# Substitutions in a minibinder against a Mycobacterium branderi DUF4189 protein

The target was the DUF4189 domain-containing protein from Mycobacterium branderi.

Target sequence: MVVAKAVAVGPVAHADGTYGAIYARPGGPNWAISLGQPTPAKAEDRAMVSCNHIACDKKLAFTDCGALAQRGFDYYAASGPTQPAAESAALAGLPDSSIATSGCNGSSPREENFRS

Starting binder sequence: QEYSLAALILFKIWKSRPKEERTEESFREKFEELKEYMSKEEFEELEKEFPPDPKEFKKVFKEFLENY

The two are predicted to dock like this:
């Protein structure tokens, strides 16, 4: 069987990138992180779509690592040169919180949201 | 909401651009770009509200701006 007609070339337009963003909905459960995007705008767009609510706003744009701390529906995001550093900074900004999500750029594009 | 969540998100993403970039053309470009990132269900909702015909798209876009 020869089925090479529609062989996908793969995700060539989405090579590893350095841009990430975190969005969250003040007073609600929605949040999202986008990582490894080729531009800041694309990272933000992906995070906003993934956050999936008109009230979602940008919490952070970052090039190294980022983390989102959560306490109920209160959010605080911070960046850092490593994932543990970003997480520590996020937790410090919101007492008695926990990490909802975190990650670093420099790898394949990835995203995660509150529904995961 | 009168409009689908997908349409509201598209509008918010478009409105986040510098004012000089917020044109009918750029809205249409973002619409096409976001189809790649939305689920099939979200895309179908968005297409119902913004028909592919250029004149109808322009009309819906202007009405959206006036009503939202």
């Amino acid at each position: 069987m020869v089925v090479a007609k529609a062989v996908a070339v793969g995700p060539v337009a989405h090579a590893d990138g350095t841009y990430g963003a975190i969005y969250a909905r003040p007073g609600g459960p929605n949040w999202a992180i986008s990582l490894g995007q080729p531009t800041p705008a694309k990272a933000e767009d992906r995070a906003m779509v993934s956050c999936n609510h008109i009230a979602c706003d940008k919490k952070l744009a970052f090039t190294d690592c980022g983390a989102l701390a959560q306490r109920g529906f209160d959010y605080y995001a911070a960046s850092g040169p490593t994932q543990p550093a970003a997480e520590s900074a996020a937790l410090a900004g919101l007492p008695d919180s926990s990490i909802a999500t975190s990650g670093c750029n420099g790898s394949s594009p990835r995203e995660e949201n509150f529904r995961s | 909401q009168e409009y689908s969540l997908a349409a509201l998100i598209l509008f918010k993403i478009w409105k986040s651009r510098p004012k000089e970039e917020r044109t009918e053309e750029s809205f249409r470009e973002k619409f096409e770009e976001l189809k790649e990132y939305m689920s099939k269900e979200e895309f179908e909702e968005l297409e119902k509200e913004f028909p592919p015909d250029p004149k109808e798209f322009k009309k819906v876009f202007k009405e959206f701006l006036e009503n939202y």

All structures and outcomes were computed rather than measured, with each effect drawn from a comparison of predicted interfaces.

## Candidate 1: L8W, K12H, R17M and Y68M

Together, binder substitutions L8W, K12H, R17M and Y68M were likely a large setback. In the first helix, L8 had rested on target I54, while K12 had touched target M48 and I54, hydrogen-bonded to the backbone of I54 and C56, and formed a salt bridge with D57. Loop residue R17 had grazed target A41 and E44, and Y68 had no lasting contact.

The variant could not be placed reliably on the target. Histidine, shorter and mostly neutral, probably could not do the lysine's job, but no single substitution could be blamed. The starting design remained the running best.

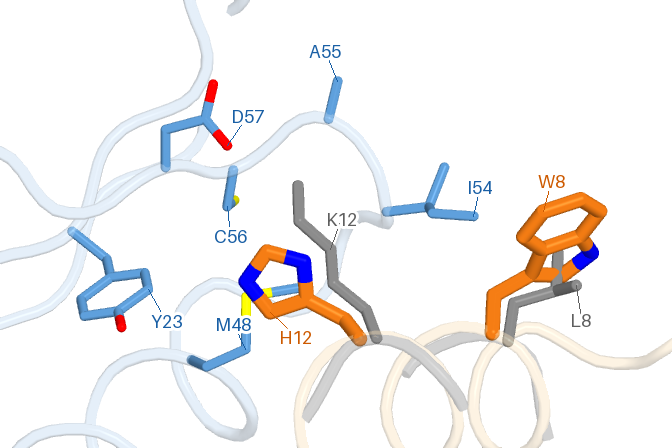
K12H and L8W overlaid on the earlier pose near target M48, I54, C56 and D57, with old side chains gray, new ones orange and target residues blue. Only one of the repeated predictions is pictured each time, with dashes for its possible hydrogen bonds; the description keeps to bonds found in a majority of the models.

## Candidate 2: E33S

For E33S, predicted binding showed a large gain over the running best. In the second helix, E33 had held its negative charge close to target D45. Serine made no steady contact, so the benefit probably came from removing repulsion. Binder K30 also gained packing against D45, while binder Y37 stopped packing against target K42. E33S was carried forward.

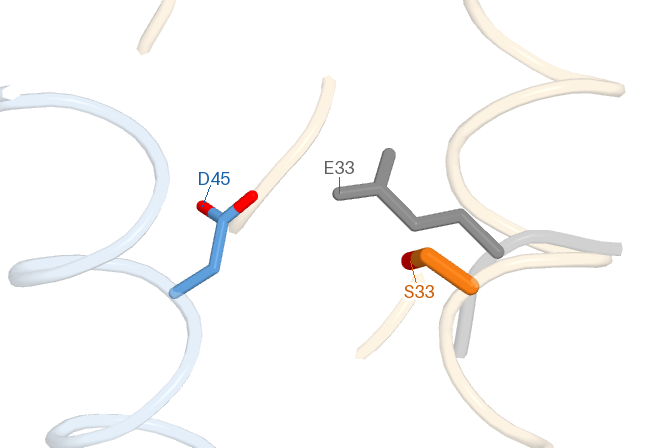
E33S beside target D45.

## Candidate 3: Y37W

The predicted effect of Y37W was much weaker binding. Y37, in the second helix, had lain against target R46 and V49, and with tryptophan no dependable complex emerged. The larger double ring may not have fitted that surface, and it lacked tyrosine's hydroxyl. Tyrosine stayed.

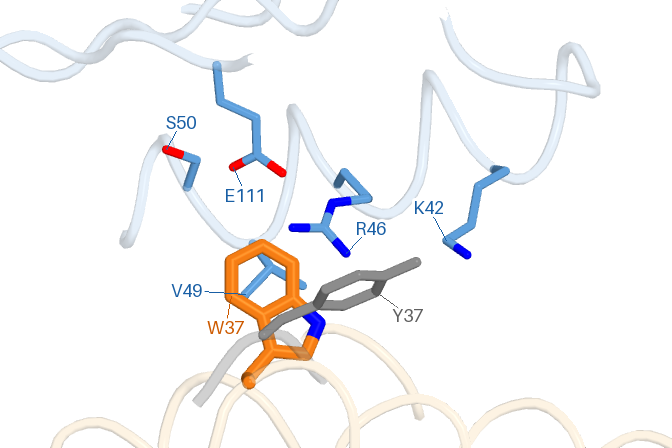
Y37W among target K42, R46, V49, S50 and E111.

## Candidate 4: W14F

Predicted affinity was compromised by W14F. Neither ring at this first-helix position touched the target consistently, so the contacts did not explain the loss. Tryptophan may have supported the binder's own fold, and it was retained.

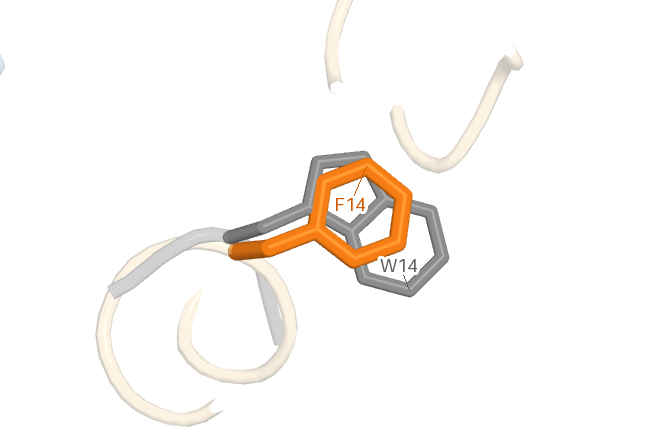
W14F with the old binder overlaid on the new pose and no target residue close enough to draw.

## Candidate 5: K30N

Relative to the running best, K30N seemed to strongly disfavor the modelled complex. From the second helix, K30 had both packed against target D45 and formed a salt bridge with it. Asparagine offered neither the charge nor the reach, a plausible reason why the variant found no convincing binding position. It was dropped.

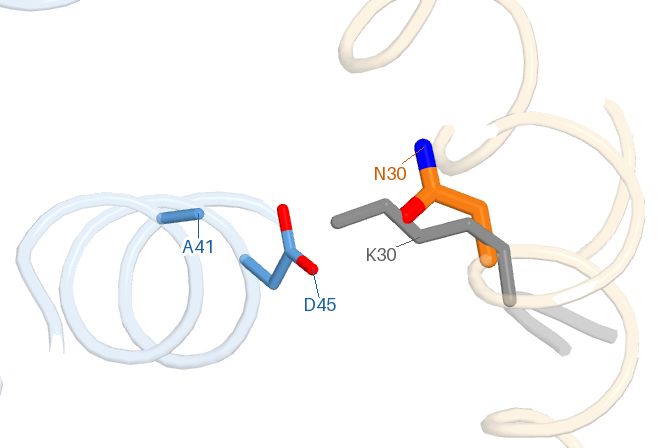
K30N near target A41 and D45.

## Candidate 6: L8W

On its own, L8W was likely a major setback. Leucine had made a hydrophobic contact with I54 in a target loop, whereas tryptophan left the binder's placement uncertain. The rigid indole was perhaps too bulky there. This suggested that L8W could have contributed to the first candidate's loss, without clearing the other substitutions. L8 was kept.

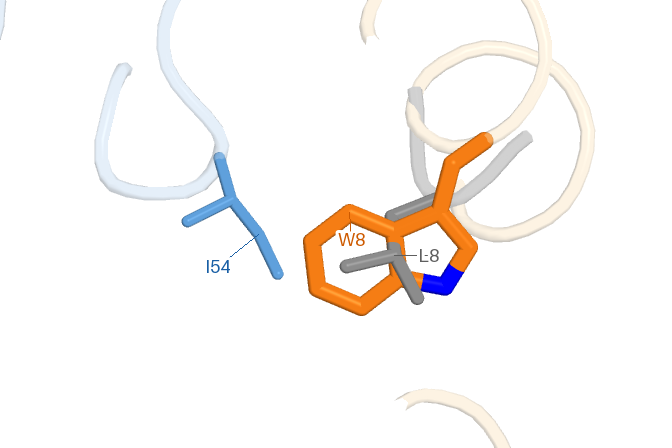
L8W next to target I54.

## Candidate 7: L8A

With L8A, computed binding showed a loss relative to the running best. Alanine still touched target I54, but its lone methyl group presumably buried less hydrophobic surface. Shrinking this side chain cost less than enlarging it had, though leucine beat both and stayed.

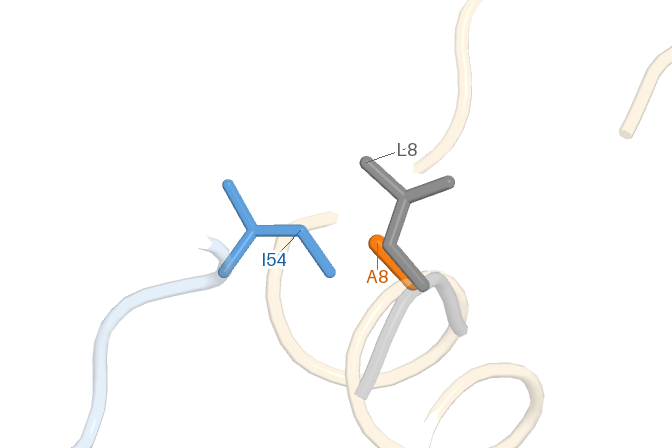
L8A with target I54.

## Candidate 8: R17Q

The expected effect of R17Q was far weaker binding. In the running best, this loop arginine formed a salt bridge with target E44. The glutamine variant had no trustworthy pose, possibly because a shorter, neutral side chain could not sustain that attraction. Arginine was retained.

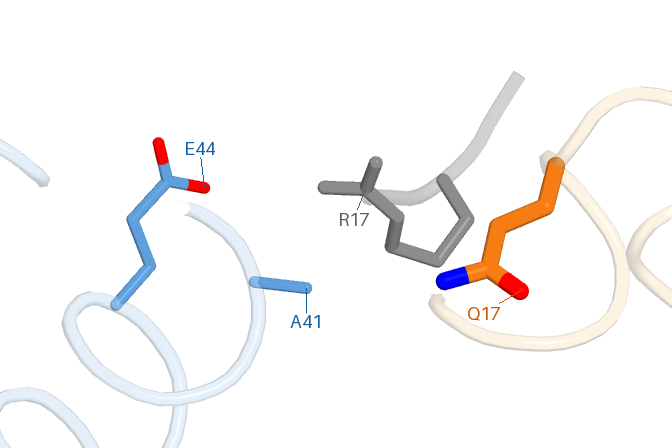
R17Q overlaid on the earlier pose, near target A41 and E44.

## Candidate 9: E36K

Modelled affinity was badly compromised by E36K. In the second helix, E36 had paired with the positive charge of target K42. Lysine made no stable contact, and the separate salt bridge from binder K12 to target D57 also disappeared. Placing like charges together may have shifted the binder, and the substitution was discarded.

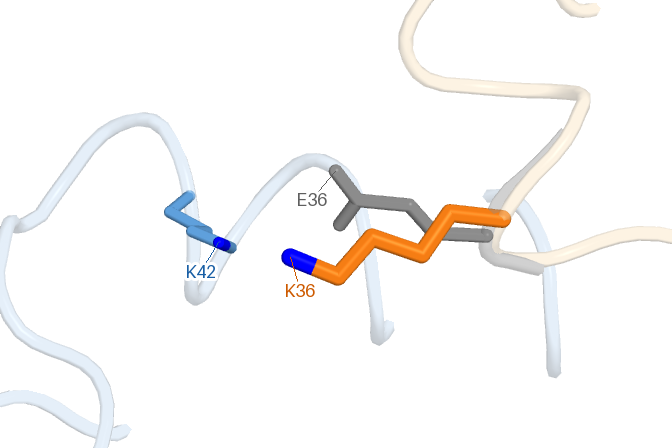
E36K beside target K42.

## Candidate 10: Y37E

Compared with the running best, Y37E was predicted to disfavor complex formation heavily. Tyrosine's packing against target R46 and V49 gave way to an unreliable pose. Glutamate might in principle have paired with the arginine, but charge apparently could not replace a broad ring lying across both residues. Y37 remained.

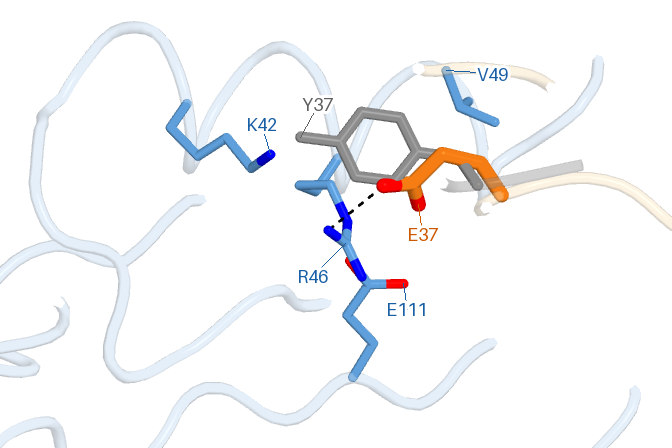
Y37E with target K42, R46, V49 and E111.

## Candidate 11: Y37I

Y37I was likely a severe setback. Isoleucine offered target R46 and V49 a hydrophobic partner, yet no well-defined complex resulted, and tyrosine was kept. Taken with the tryptophan and glutamate variants, this suggested that the site depended on tyrosine's particular size and flat shape, and perhaps its hydroxyl.

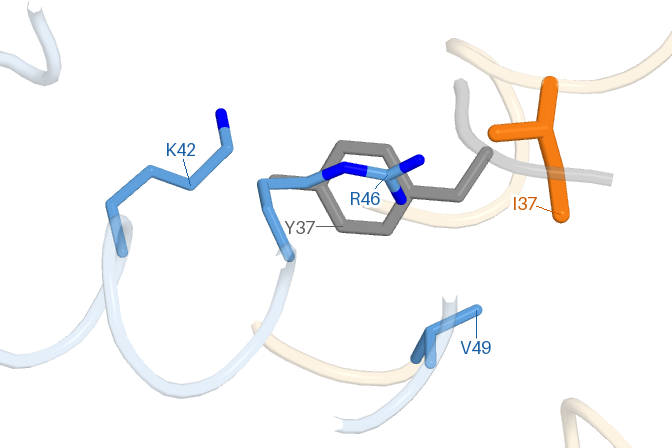
Y37I near target K42, R46 and V49.

## Candidate 12: A6P, F11L, S26G and E66K

For A6P, F11L, S26G and E66K combined, predicted binding showed a gain over the running best. Positions 6 and 11 lay in the first helix, 26 in the second and 66 in the fourth, and none held a target contact before or after. Proline and glycine usually destabilize helices, so the gain had no obvious explanation and could not be assigned to one change.

All four were carried forward, although the bridge from binder E36 to target K42 was lost. That hinted that E36K had suffered from more than losing this pair.

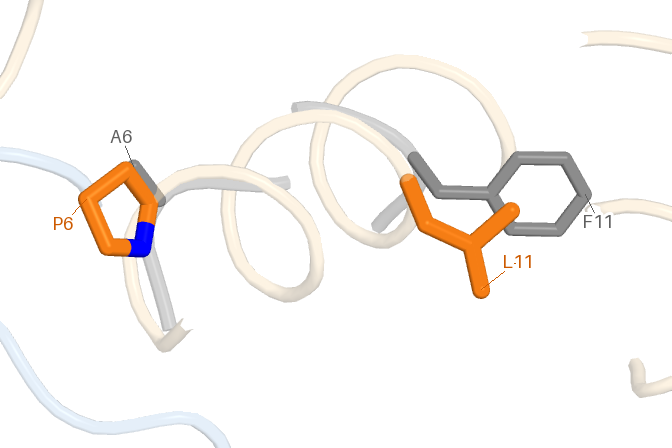
A6P and F11L, with no target residue near enough to show.

## Candidate 13: F31K

The computed effect of F31K was stronger binding. Neither side chain at this second-helix position engaged the target, but binder L34, about one turn along, now packed against target V49. Replacing the bulky ring may have let the helix settle and bring those hydrophobic residues together. F31K joined the running best.

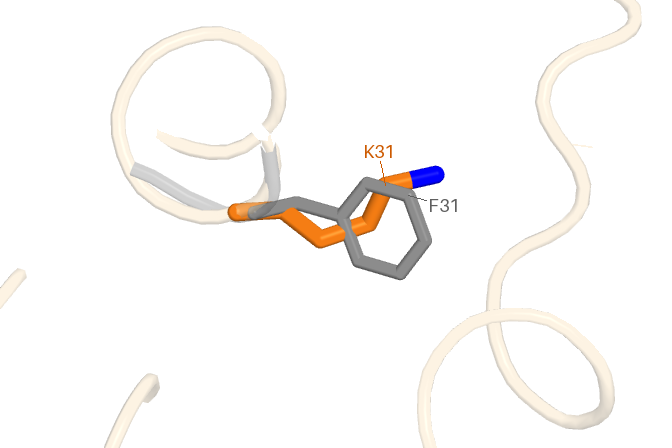
F31K, with no target residue within drawing distance.

## Candidate 14: R17Y

Expected affinity was reduced by R17Y. By this stage R17 only brushed target A41 and E44, and tyrosine brushed target D45 instead. Even without a steady salt bridge, a positive charge probably suited this acidic patch better than a neutral ring, consistent with the glutamine result. R17 stayed.

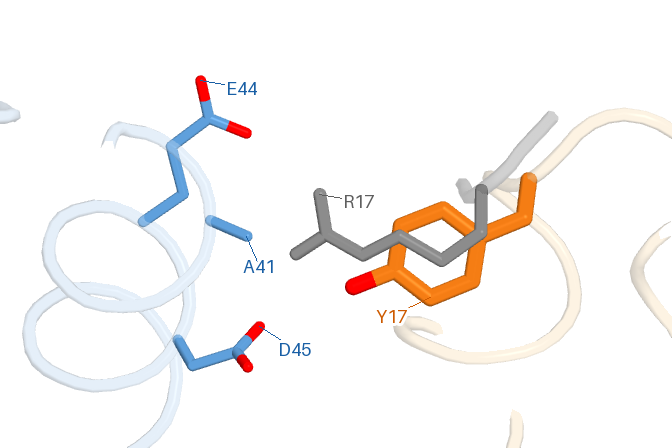
R17Y near target A41, E44 and D45.

## Candidate 15: V60I

Relative to the running best, V60I seemed to leave predicted complex formation essentially unaffected. This fourth-helix position had no regular contact with the target in either form, so an extra methylene group presumably had little to act on. It was not adopted.

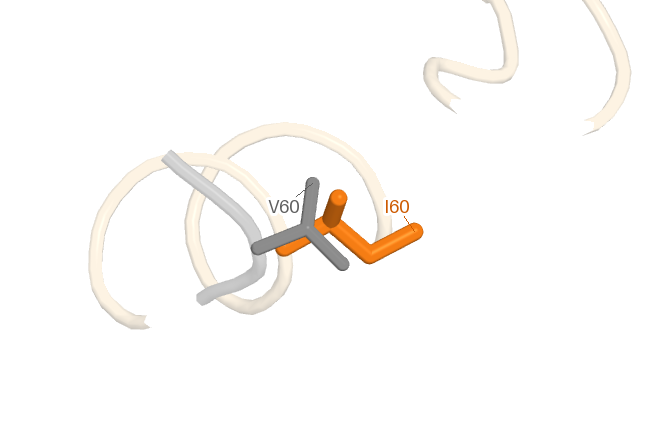
V60I, with no target residue close enough to appear.

## Candidate 16: K30R

K30R was likely a large setback. Arginine preserved the salt bridge to target D45, but binder L34 lost its packing against target V49. The larger guanidinium group may have nudged the second helix out of position. Alongside K30N, this implied that both charge and geometry mattered, and lysine was kept.

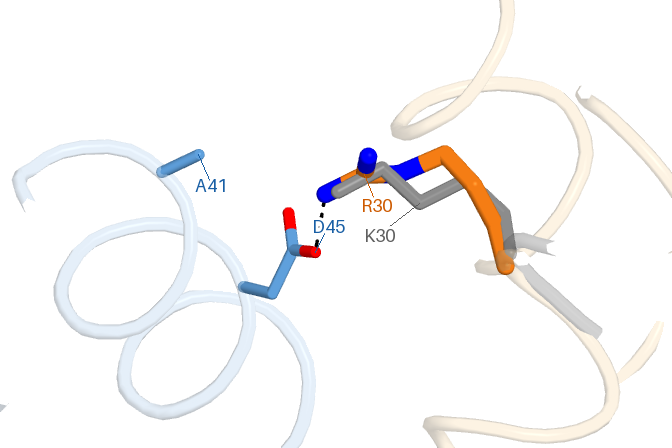
K30R with target A41 and D45.

## Candidate 17: L8R

Modelled binding of the L8R variant fell below that of the running best. Leucine now only skimmed target I54, as did arginine, so the contacts gave little explanation. A charged group was plausibly a poorer neighbor for isoleucine. L8 was retained.

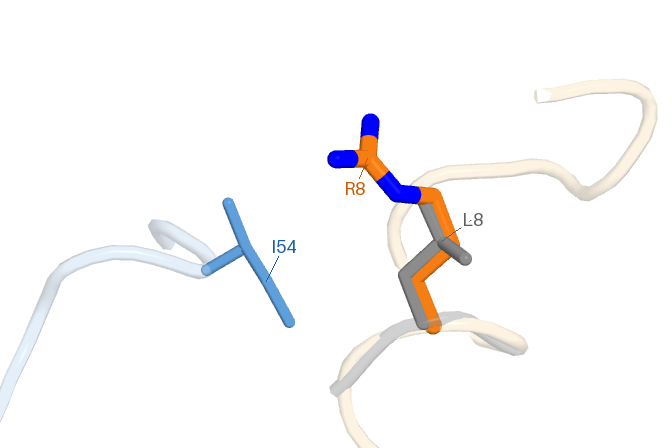
L8R beside target I54.

## Candidate 18: I9K, I13R, R17G and K30A

The predicted effect of I9K, I13R, R17G and K30A together was much weaker binding. In the first helix, I9 had nestled against target M48, V49 and N52, and I13 against target D45 and M48. R17 had lightly touched target A41 and E44, and K30 had bridged to target D45.

The variant had no credible placement and was rejected. It put charges against the hydrophobic M48 and V49 patch while removing two positive residues near the acidic one. Either could have hurt, but their effects were not separated.

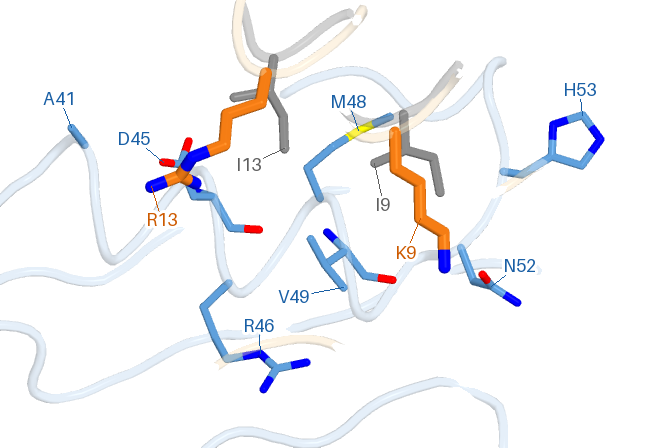
I9K and I13R overlaid on the earlier pose, near target D45, M48, V49 and N52.

## Candidate 19: L5V

Predicted affinity was compromised by L5V. Early in the first helix, leucine had leaned on N52 in a target loop, which valine scarcely reached. The shorter side chain was the likely cause, perhaps compounded by valine's lower helix propensity. Leucine stayed.

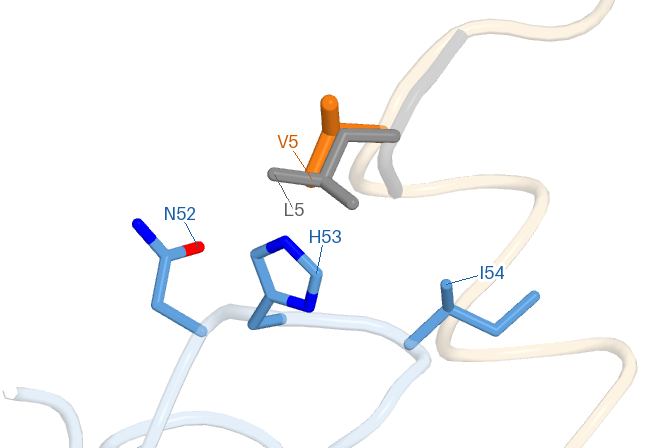
L5V near target N52, H53 and I54.

## The overall best design

The best design was candidate 13, carrying A6P, F11L, S26G, F31K, E33S and E66K. It was predicted to bind far better than the start, and its interface was modelled with confidence.

Final sequence: QEYSLPALILLKIWKSRPKEERTEEGFREKKESLKEYMSKEEFEELEKEFPPDPKEFKKVFKEFLKNY

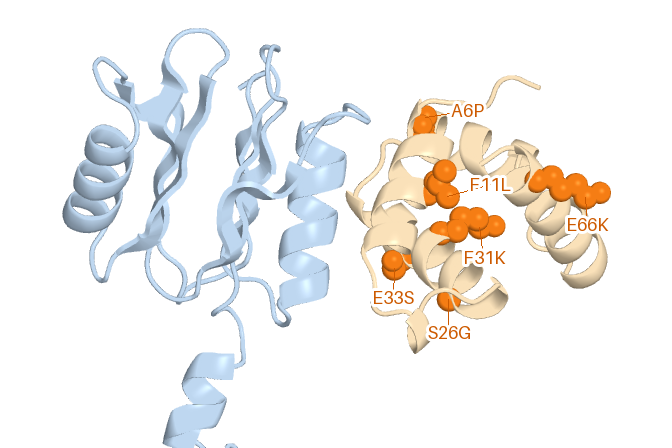
The whole final complex, with the target pale blue, the binder pale orange and side chains that differ from the start as orange spheres.

## What the predictions favored for this target

On the binder's first helix, the predictions favored aliphatic side chains: L5 against target N52, and I9 and I13 around target M48. Leucine also beat smaller, larger and charged replacements at position 8, near target I54. Binder K12 tied into the target's loop backbone and D57, although it, I9 and I13 were never changed individually.

On the second helix, they favored lysine at 30 for target D45, tyrosine at 37 across target D45, R46 and V49, and an arrangement that let L34 reach V49. Near the acidic target E44 and D45, arginine was preferred at binder position 17 and a small neutral serine at 33. Positions without direct contact mattered too, with tryptophan preferred at 14 and lysine at 31.

The predictions argued against placing an acid beside target D45 or a lysine opposite target K42, and against shortening or charging the aliphatic contacts. Even conservative-looking swaps such as K30R and Y37W fared poorly, suggesting that this surface needed a match in shape as well as chemistry.